A binder for this site on a Vibrio STAS domain-containing protein has a mixed chemical problem to solve. Strands, a helix and loops put greasy side chains, charges and exposed backbone close together, and covering one kind of group risks stranding another without a partner. Here a nanobody was put through successive replacements, each candidate being compared with the baseline, the best design up to that point. All structures and binding changes came from computer predictions of the interface, not from measurements.

Target sequence: MNIKIEFAYLVDHVGVEEAETLLTWMESTPGSSVNLKHCKHVHSAVLQALMYEKPRVTVLPNDPELKQWLSAANIIGKGESSHV

Starting nanobody: EVQLLESGGGLVQAGDSLRLSCAASGRTSSTRIMGWFRQAPGKEREFVAAIILIDGPTYYADSVKGRFTISRDNAKNTVYLQMNSLKPEDTAIYYCAASSRSIIANYSPSPLYNYWGQGTQVTVSS

Structure prediction before any mutation:
Amino acid sequence: MNIKIEFAYLVDHVGVEEAETLLTWMESTPGSSVNLKHCKHVHSAVLQALMYEKPRVTVLPNDPELKQWLSAANIIGKGESSHV
Amino acid sequence: EVQLLESGGGLVQAGDSLRLSCAASGRTSSTRIMGWFRQAPGKEREFVAAIILIDGPTYYADSVKGRFTISRDNAKNTVYLQMNSLKPEDTAIYYCAASSRSIIANYSPSPLYNYWGQGTQVTVSS
């Protein structure tokens, strides 16, 4: 059986309206991952969903401030954050 | 909102090529992904191909890799599906889909695609 790799892009400013959908998707998709390449900001509710589910992050965000926040929230590894 | 209009479907023979078009209209500036799904009689709707509009990455179902190509016309808010080496098992209604959401999943015919076209029939005879 071929293993299907599923992931979601979080793009631009991910608002509160996406939090429930993201959480539901992560719960229904074990082993899911997120791509943050084009993500600039996440609402606090979205951040909480990421902190709860701790999905694999396949591509780190380009934005250094977002990298810092995600590292502080233990969503990405501490050694992966940009230094200011 | 966003309206999607598919065109280019038809009856062809195995081995032929066909190009589907999907024109997006309305509030298209917030559309972040466009893609194609298909549904054969008695089967669930399945993912075919998608393109991320912000920087152009493309994704394909394994069953169509190497035969189908998704592309876009940036000036016209239009995506195309070039279907080469068509087989009878490619027979289906092909749906254009799009999302303006900031969360996009790559393989799921899911609520994450919030706009859908009416579909265009592709029939491949042997």

Numbering runs sequentially along each chain, without an antibody scheme.

## Candidate 1

L53F+Y107F+S108N+P109E changed one CDR2 position and a stretch of CDR3. Y107 had rested on target K4, while the others had no steady contact. In a word, the prediction was better, and by a lot.

F107 lay against target I5 and F7, while N108 touched N2 and I5 and hydrogen-bonded to the I3 backbone. F53 and E109 made no steady contact. A greasy ring beside a polar anchor plausibly suited this patch, though no replacement was tested alone. All four entered the baseline.

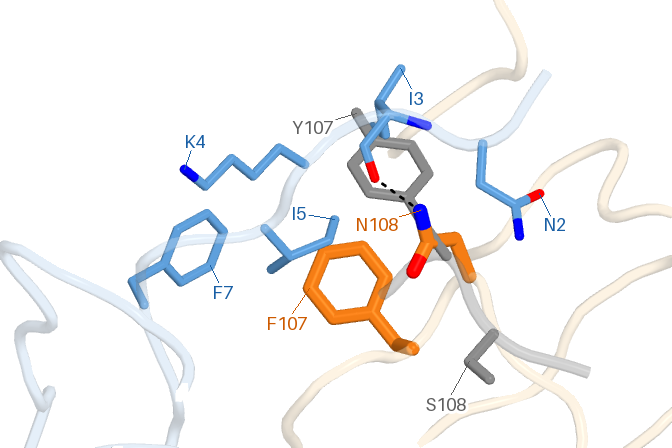
Y107F and S108N near target I3, I5 and F7, with old side chains in gray (overlaid on the new pose), new ones in orange and the target in blue. Dashes in these pictures mark polar contacts in a single prediction; some don't hold up in repeat predictions, and the text doesn't count them.

## Candidate 2

I52F+F107A replaced the CDR2 residue against target Y9 and the ring covering I5 and F7. The predicted outcome was a large loss of affinity.

F52 still met Y9, but A107 only grazed I5. Uncovering that hydrophobic patch was the likelier cost.

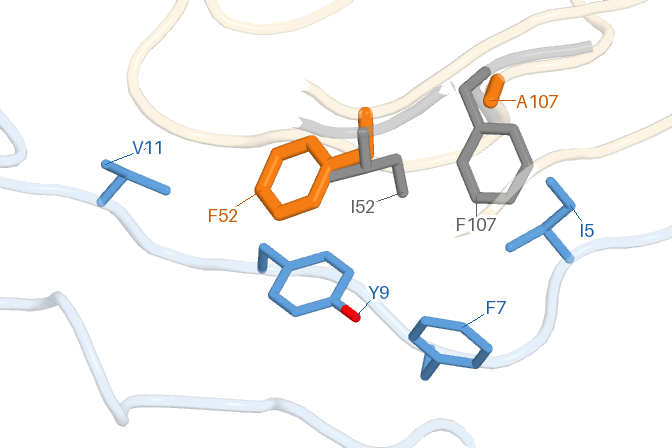
I52F and F107A with target I5, F7 and Y9.

## Candidate 3

S102R+I103L+N106R+F107D reworked CDR3. S102 had hydrogen-bonded to target V11 and E18, I103 had nestled among L10, V14, E18 and L22, N106 had bonded to W25, and F107 had covered I5 and F7. Honestly, the prediction looked like a big step backward.

R102 lost the side-chain bond to E18, L103 traded V14 for T21, and R106 reached F7. D107 barely met the target, and its charge probably suited that greasy spot poorly.

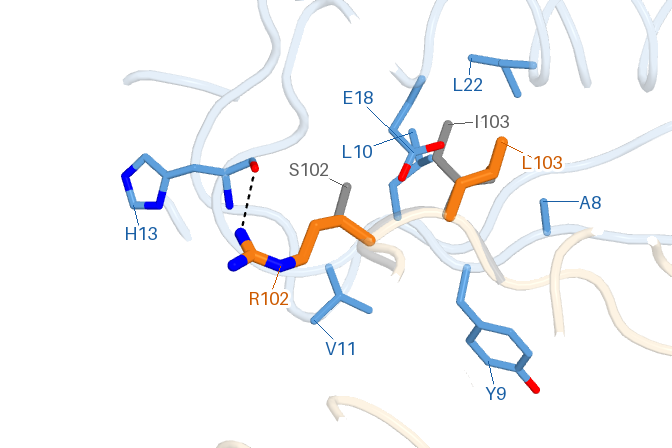
S102R and I103L with target L10, V11, E18 and L22.

## Candidate 4

S102N+N106E altered the hydrogen-bond partners of target E18 and W25. In the model, it performed on par with the baseline.

N102 kept its backbone bonds and reached the target's H13 backbone, while E106 formed a salt bridge with K4. The new polar contacts may simply have offset the lost ones. Neither replacement was kept.

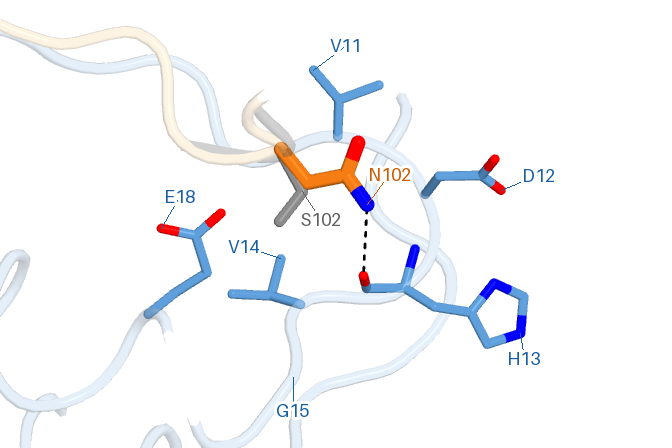
S102N with target V11, H13 and E18.

## Candidate 5

D55E lengthened the CDR2 acid paired with target K37. The complex was predicted to bind about as tightly as the baseline.

E55 preserved the salt bridge and added a hydrogen bond to target H38. Either acid apparently reached the lysine, and D55 stayed.

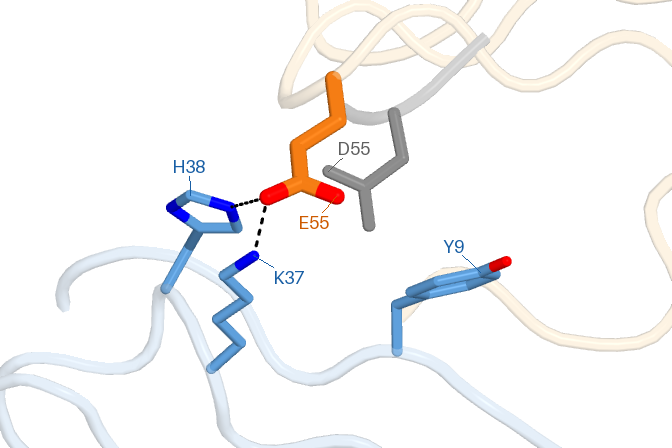
D55E with target K37 and H38.

## Candidate 6

I104F+F107I swapped two hydrophobic residues. I104 had met target Y9 through backbone and side chain, and F107 had covered I5 and F7. Summed up, the prediction was much worse.

Both kept those partners, and F104 added target V11. The contacts did not explain the drop, though shape may have mattered.

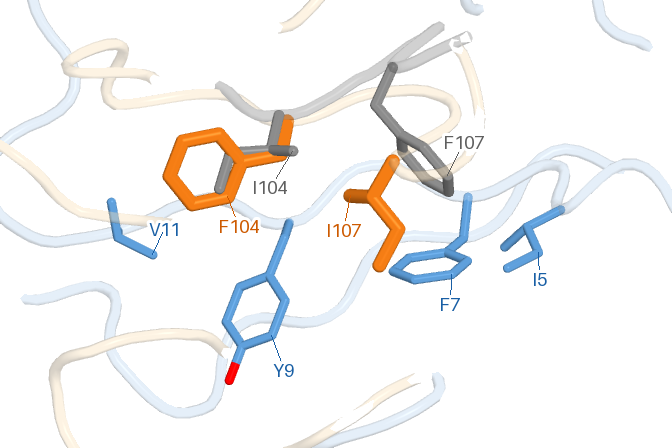
I104F and F107I with target I5, F7, Y9 and V11.

## Candidate 7

I52F+P57I+S102L+F107M touched both loops. I52 had leaned on target Y9 and P57 had brushed it, S102 had bonded to V11 and E18, and F107 had covered I5 and F7. The predicted result was a steep loss of affinity.

The model could not place this binder reliably, so no contacts could be read. Leucine cannot supply serine's side-chain hydrogen bond, which was one possible cost.

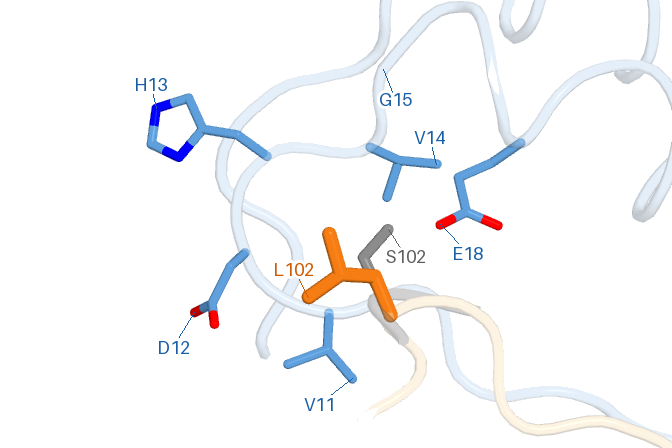
S102L with target V11, V14 and E18.

## Candidate 8

I52T+Y59K+S102T+I104A changed the residues against target Y9 (I52 and I104), F7 (Y59) and V11 and E18 (S102). Frankly, the modelled variant looked like a major setback.

T52 and T102 kept their main partners, and K59 left F7 for a salt bridge with E6. A104 held Y9 only by its backbone. Thinner hydrophobic cover over the target's strand probably outweighed the new charge pair.

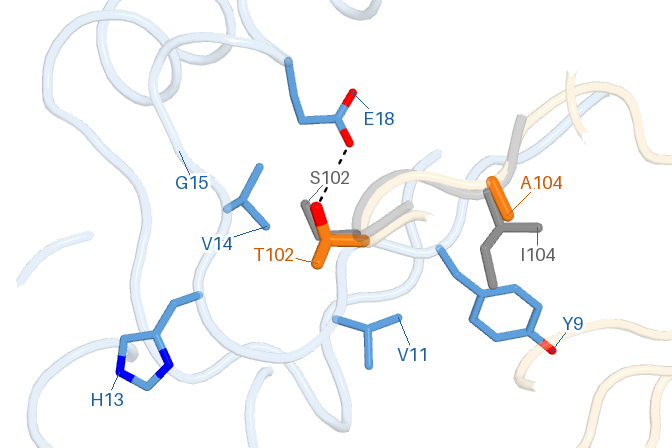
S102T and I104A with target Y9, V11 and E18.

## Candidate 9

S102D+N108G replaced two polar anchors, one at target V11 and E18, the other at the I3 backbone. Against the target, it was predicted to perform far below the baseline.

D102 retained only the backbone bond to V11, and G108 hardly reached N2 and I3. Repulsion from E18 and the missing amide could both have contributed.

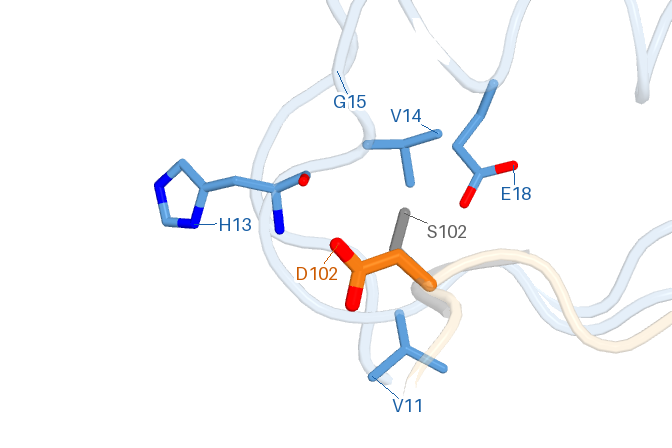
S102D with target V11, V14 and E18.

## Candidate 10

Y59I+N108Y removed a ring resting on target F7 and the amide bonded to I3. The complex was expected to bind much less tightly than the baseline.

I59 had no steady contact, and Y108 lay on I3 and I5 without the hydrogen bond. The added bulk apparently could not repay those losses.

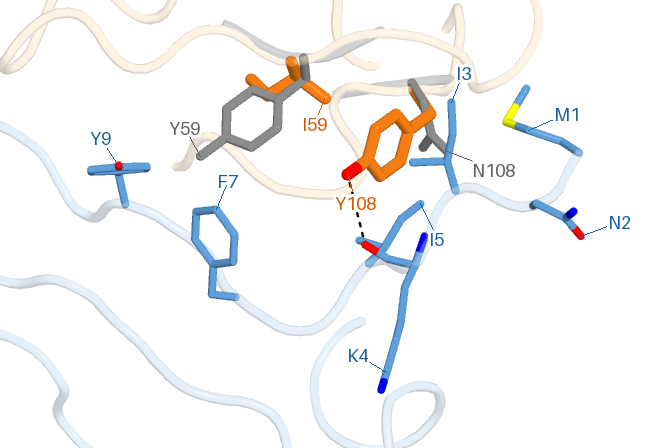
N108Y and Y59I with target I3, I5 and F7.

## Candidate 11

R101L+N108L put leucines in place of an arginine skimming target E18 and the asparagine bonded to I3. The one-word prediction was worse.

L101 sat against E18, and L108 against I3 and I5. Neither side chain could hydrogen-bond, so polar target groups may have been covered without compensation.

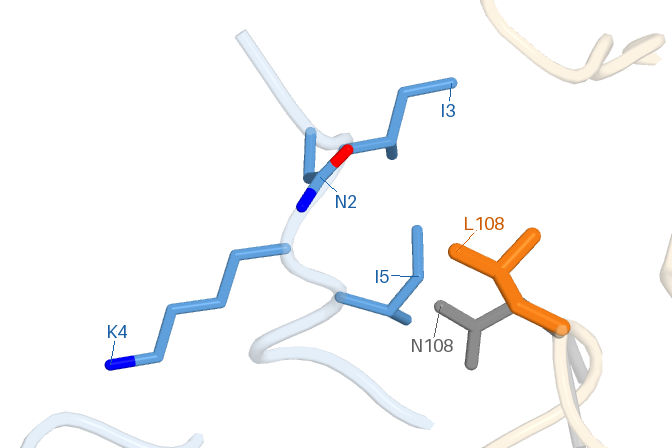
N108L with target I3 and I5.

## Candidate 12

F107Y+N108L changed the pair covering target I5 and F7 and bonding to I3. The forecast was a large loss of affinity.

Y107 kept I5 but lost F7, as did binder Y59, and L108 barely reached I5. The drop exceeded that of the previous N108L candidate, hinting that the added hydroxyl was unwelcome.

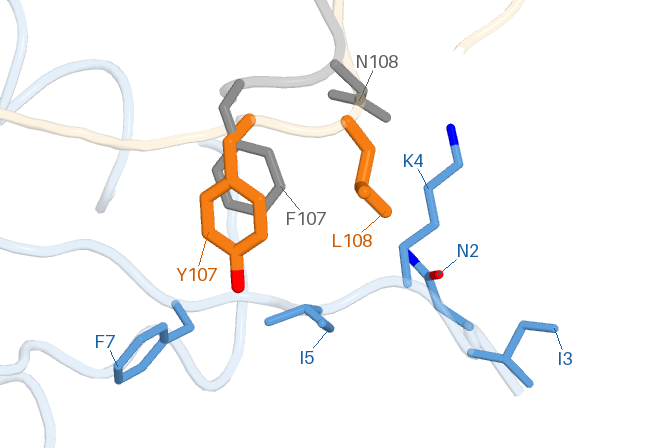
N108L and F107Y with target I3, I5 and F7.

## Candidate 13

D55L+P57I+I104W+E109Q replaced the acid paired with target K37, a proline brushing Y9, an isoleucine holding Y9 and a glutamate without steady contact. Honestly, the prediction looked like a long step backward.

L55 gave up the salt bridge and met Y9, W104 spread over Y9 and V11, and I57 and Q109 stayed clear. Binder R32 and I54 lost touch with V11, so crowding may have compounded the lost charge pair.

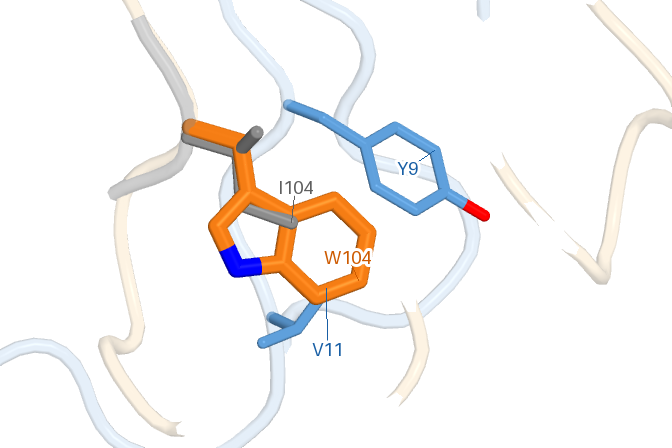
I104W with target Y9 and V11.

## Candidate 14

I52F alone enlarged the residue against target Y9. It was predicted to perform on par with the baseline.

F52 kept the same partner and was not adopted. Its neutrality pointed to F107A as the main cost in candidate 2.

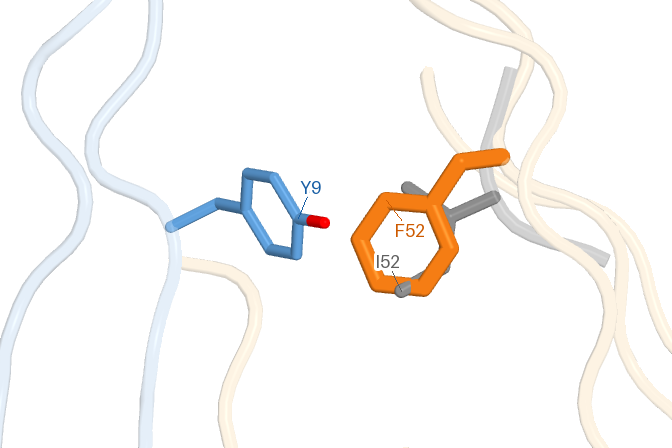
I52F with target Y9.

## Candidate 15

R32Y+I54V involved CDR1 and CDR2. R32 had touched target V11 and formed a salt bridge with D12, while I54 had met Y9, V11 and H38. The complex was predicted to bind more tightly than the baseline.

Y32 lay against V11 and D12 and hydrogen-bonded to D12, while V54 had no steady contact. The ring may have fitted this loop better, but the replacements were not separated. Both joined the baseline.

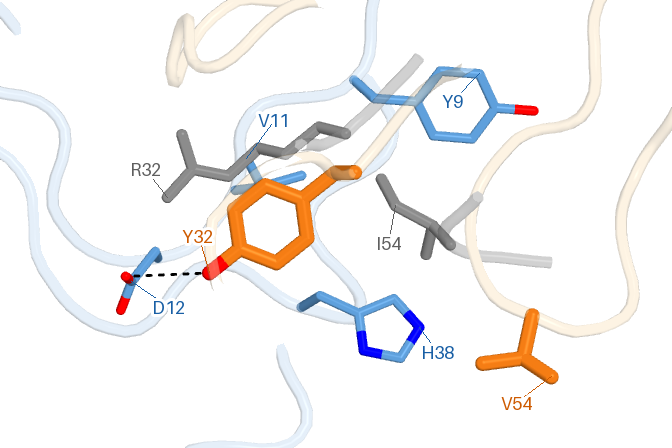
R32Y and I54V with target Y9, V11, D12 and H38.

## Candidate 16

I52W+N108M changed the residues on target Y9 and the I3 backbone. In short, the prediction was far worse.

W52 touched Y9 and V11, while M108 kept only I5. Losing the I3 bond again was a likely cost, and tryptophan may have been too large.

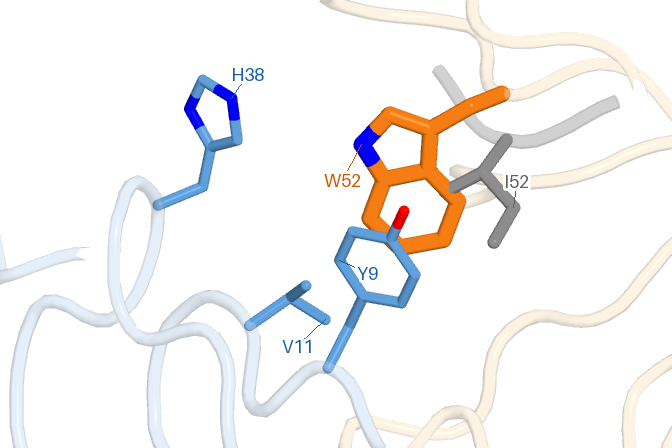
I52W with target Y9 and V11.

## Candidate 17

S102N+N108D revisited the anchors at target V11 and E18 and at I3. The predicted outcome was a loss of affinity.

N102 kept its backbone bonds but lost the side-chain bond to E18, and D108 touched only I5. Since S102N had appeared in a neutral candidate, suspicion fell on aspartate, which matches asparagine's shape but cannot donate a side-chain hydrogen bond.

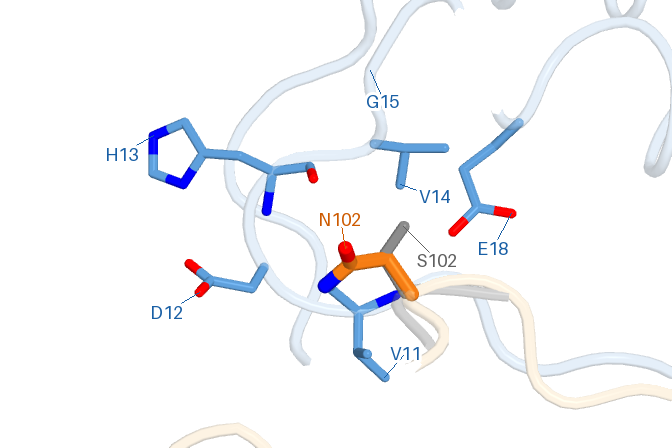
S102N with target V11, H13, V14 and E18.

## Candidate 18

G56D replaced a CDR2 glycine with no steady target contact. Honestly, the modelled variant looked like an improvement.

D56 made no steady contact either. Binder V54 settled onto target Y9, while Y32 lost its hydrogen bond to D12. The contacts offered no clear explanation, though a shift in loop shape was possible. G56D was kept.

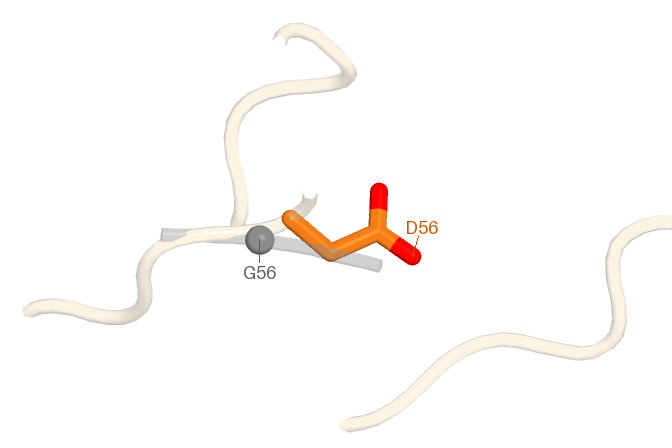
G56D, with no target residue close enough to be drawn.

## What the target wants

The best design carried R32Y+L53F+I54V+G56D+Y107F+S108N+P109E. It had a confidently modelled interface and was predicted to bind far better than the start.

Final nanobody: EVQLLESGGGLVQAGDSLRLSCAASGRTSSTYIMGWFRQAPGKEREFVAAIIFVDDPTYYADSVKGRFTISRDNAKNTVYLQMNSLKPEDTAIYYCAASSRSIIANFNESPLYNYWGQGTQVTVSS

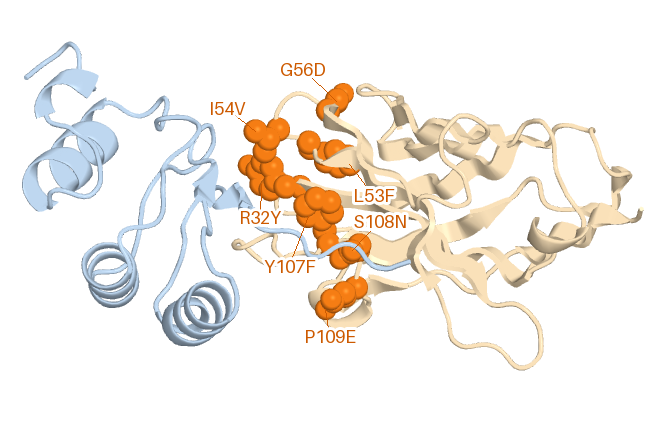
The final complex, with the target in pale blue, the binder in pale orange and changed side chains as orange spheres.

The predictions favored a CDR3 that paired its backbone with target Y9 and V11, through I104 and S102. Position 102 suited a small, uncharged polar residue beside target E18, which also paired with binder R101. Medium-sized aliphatic residues served at 103, among target L10, V14 and L22, and at 104, over Y9. Further along, the preference was phenylalanine at 107 over target I5 and F7, and asparagine at 108 for the I3 backbone.

Outside CDR3, the favored arrangement had Y32 against target V11 and D12, isoleucine or phenylalanine at 52 on Y9, an acid at 55 facing K37, and Y59 on F7. Aspartate at 56 helped without steady contact.

The things to avoid, by these predictions, were replacing F107 or N108, putting an acid at 102, and making 104 tiny or aromatic. Those warnings came from combined replacements, so the blame on any one remained an inference.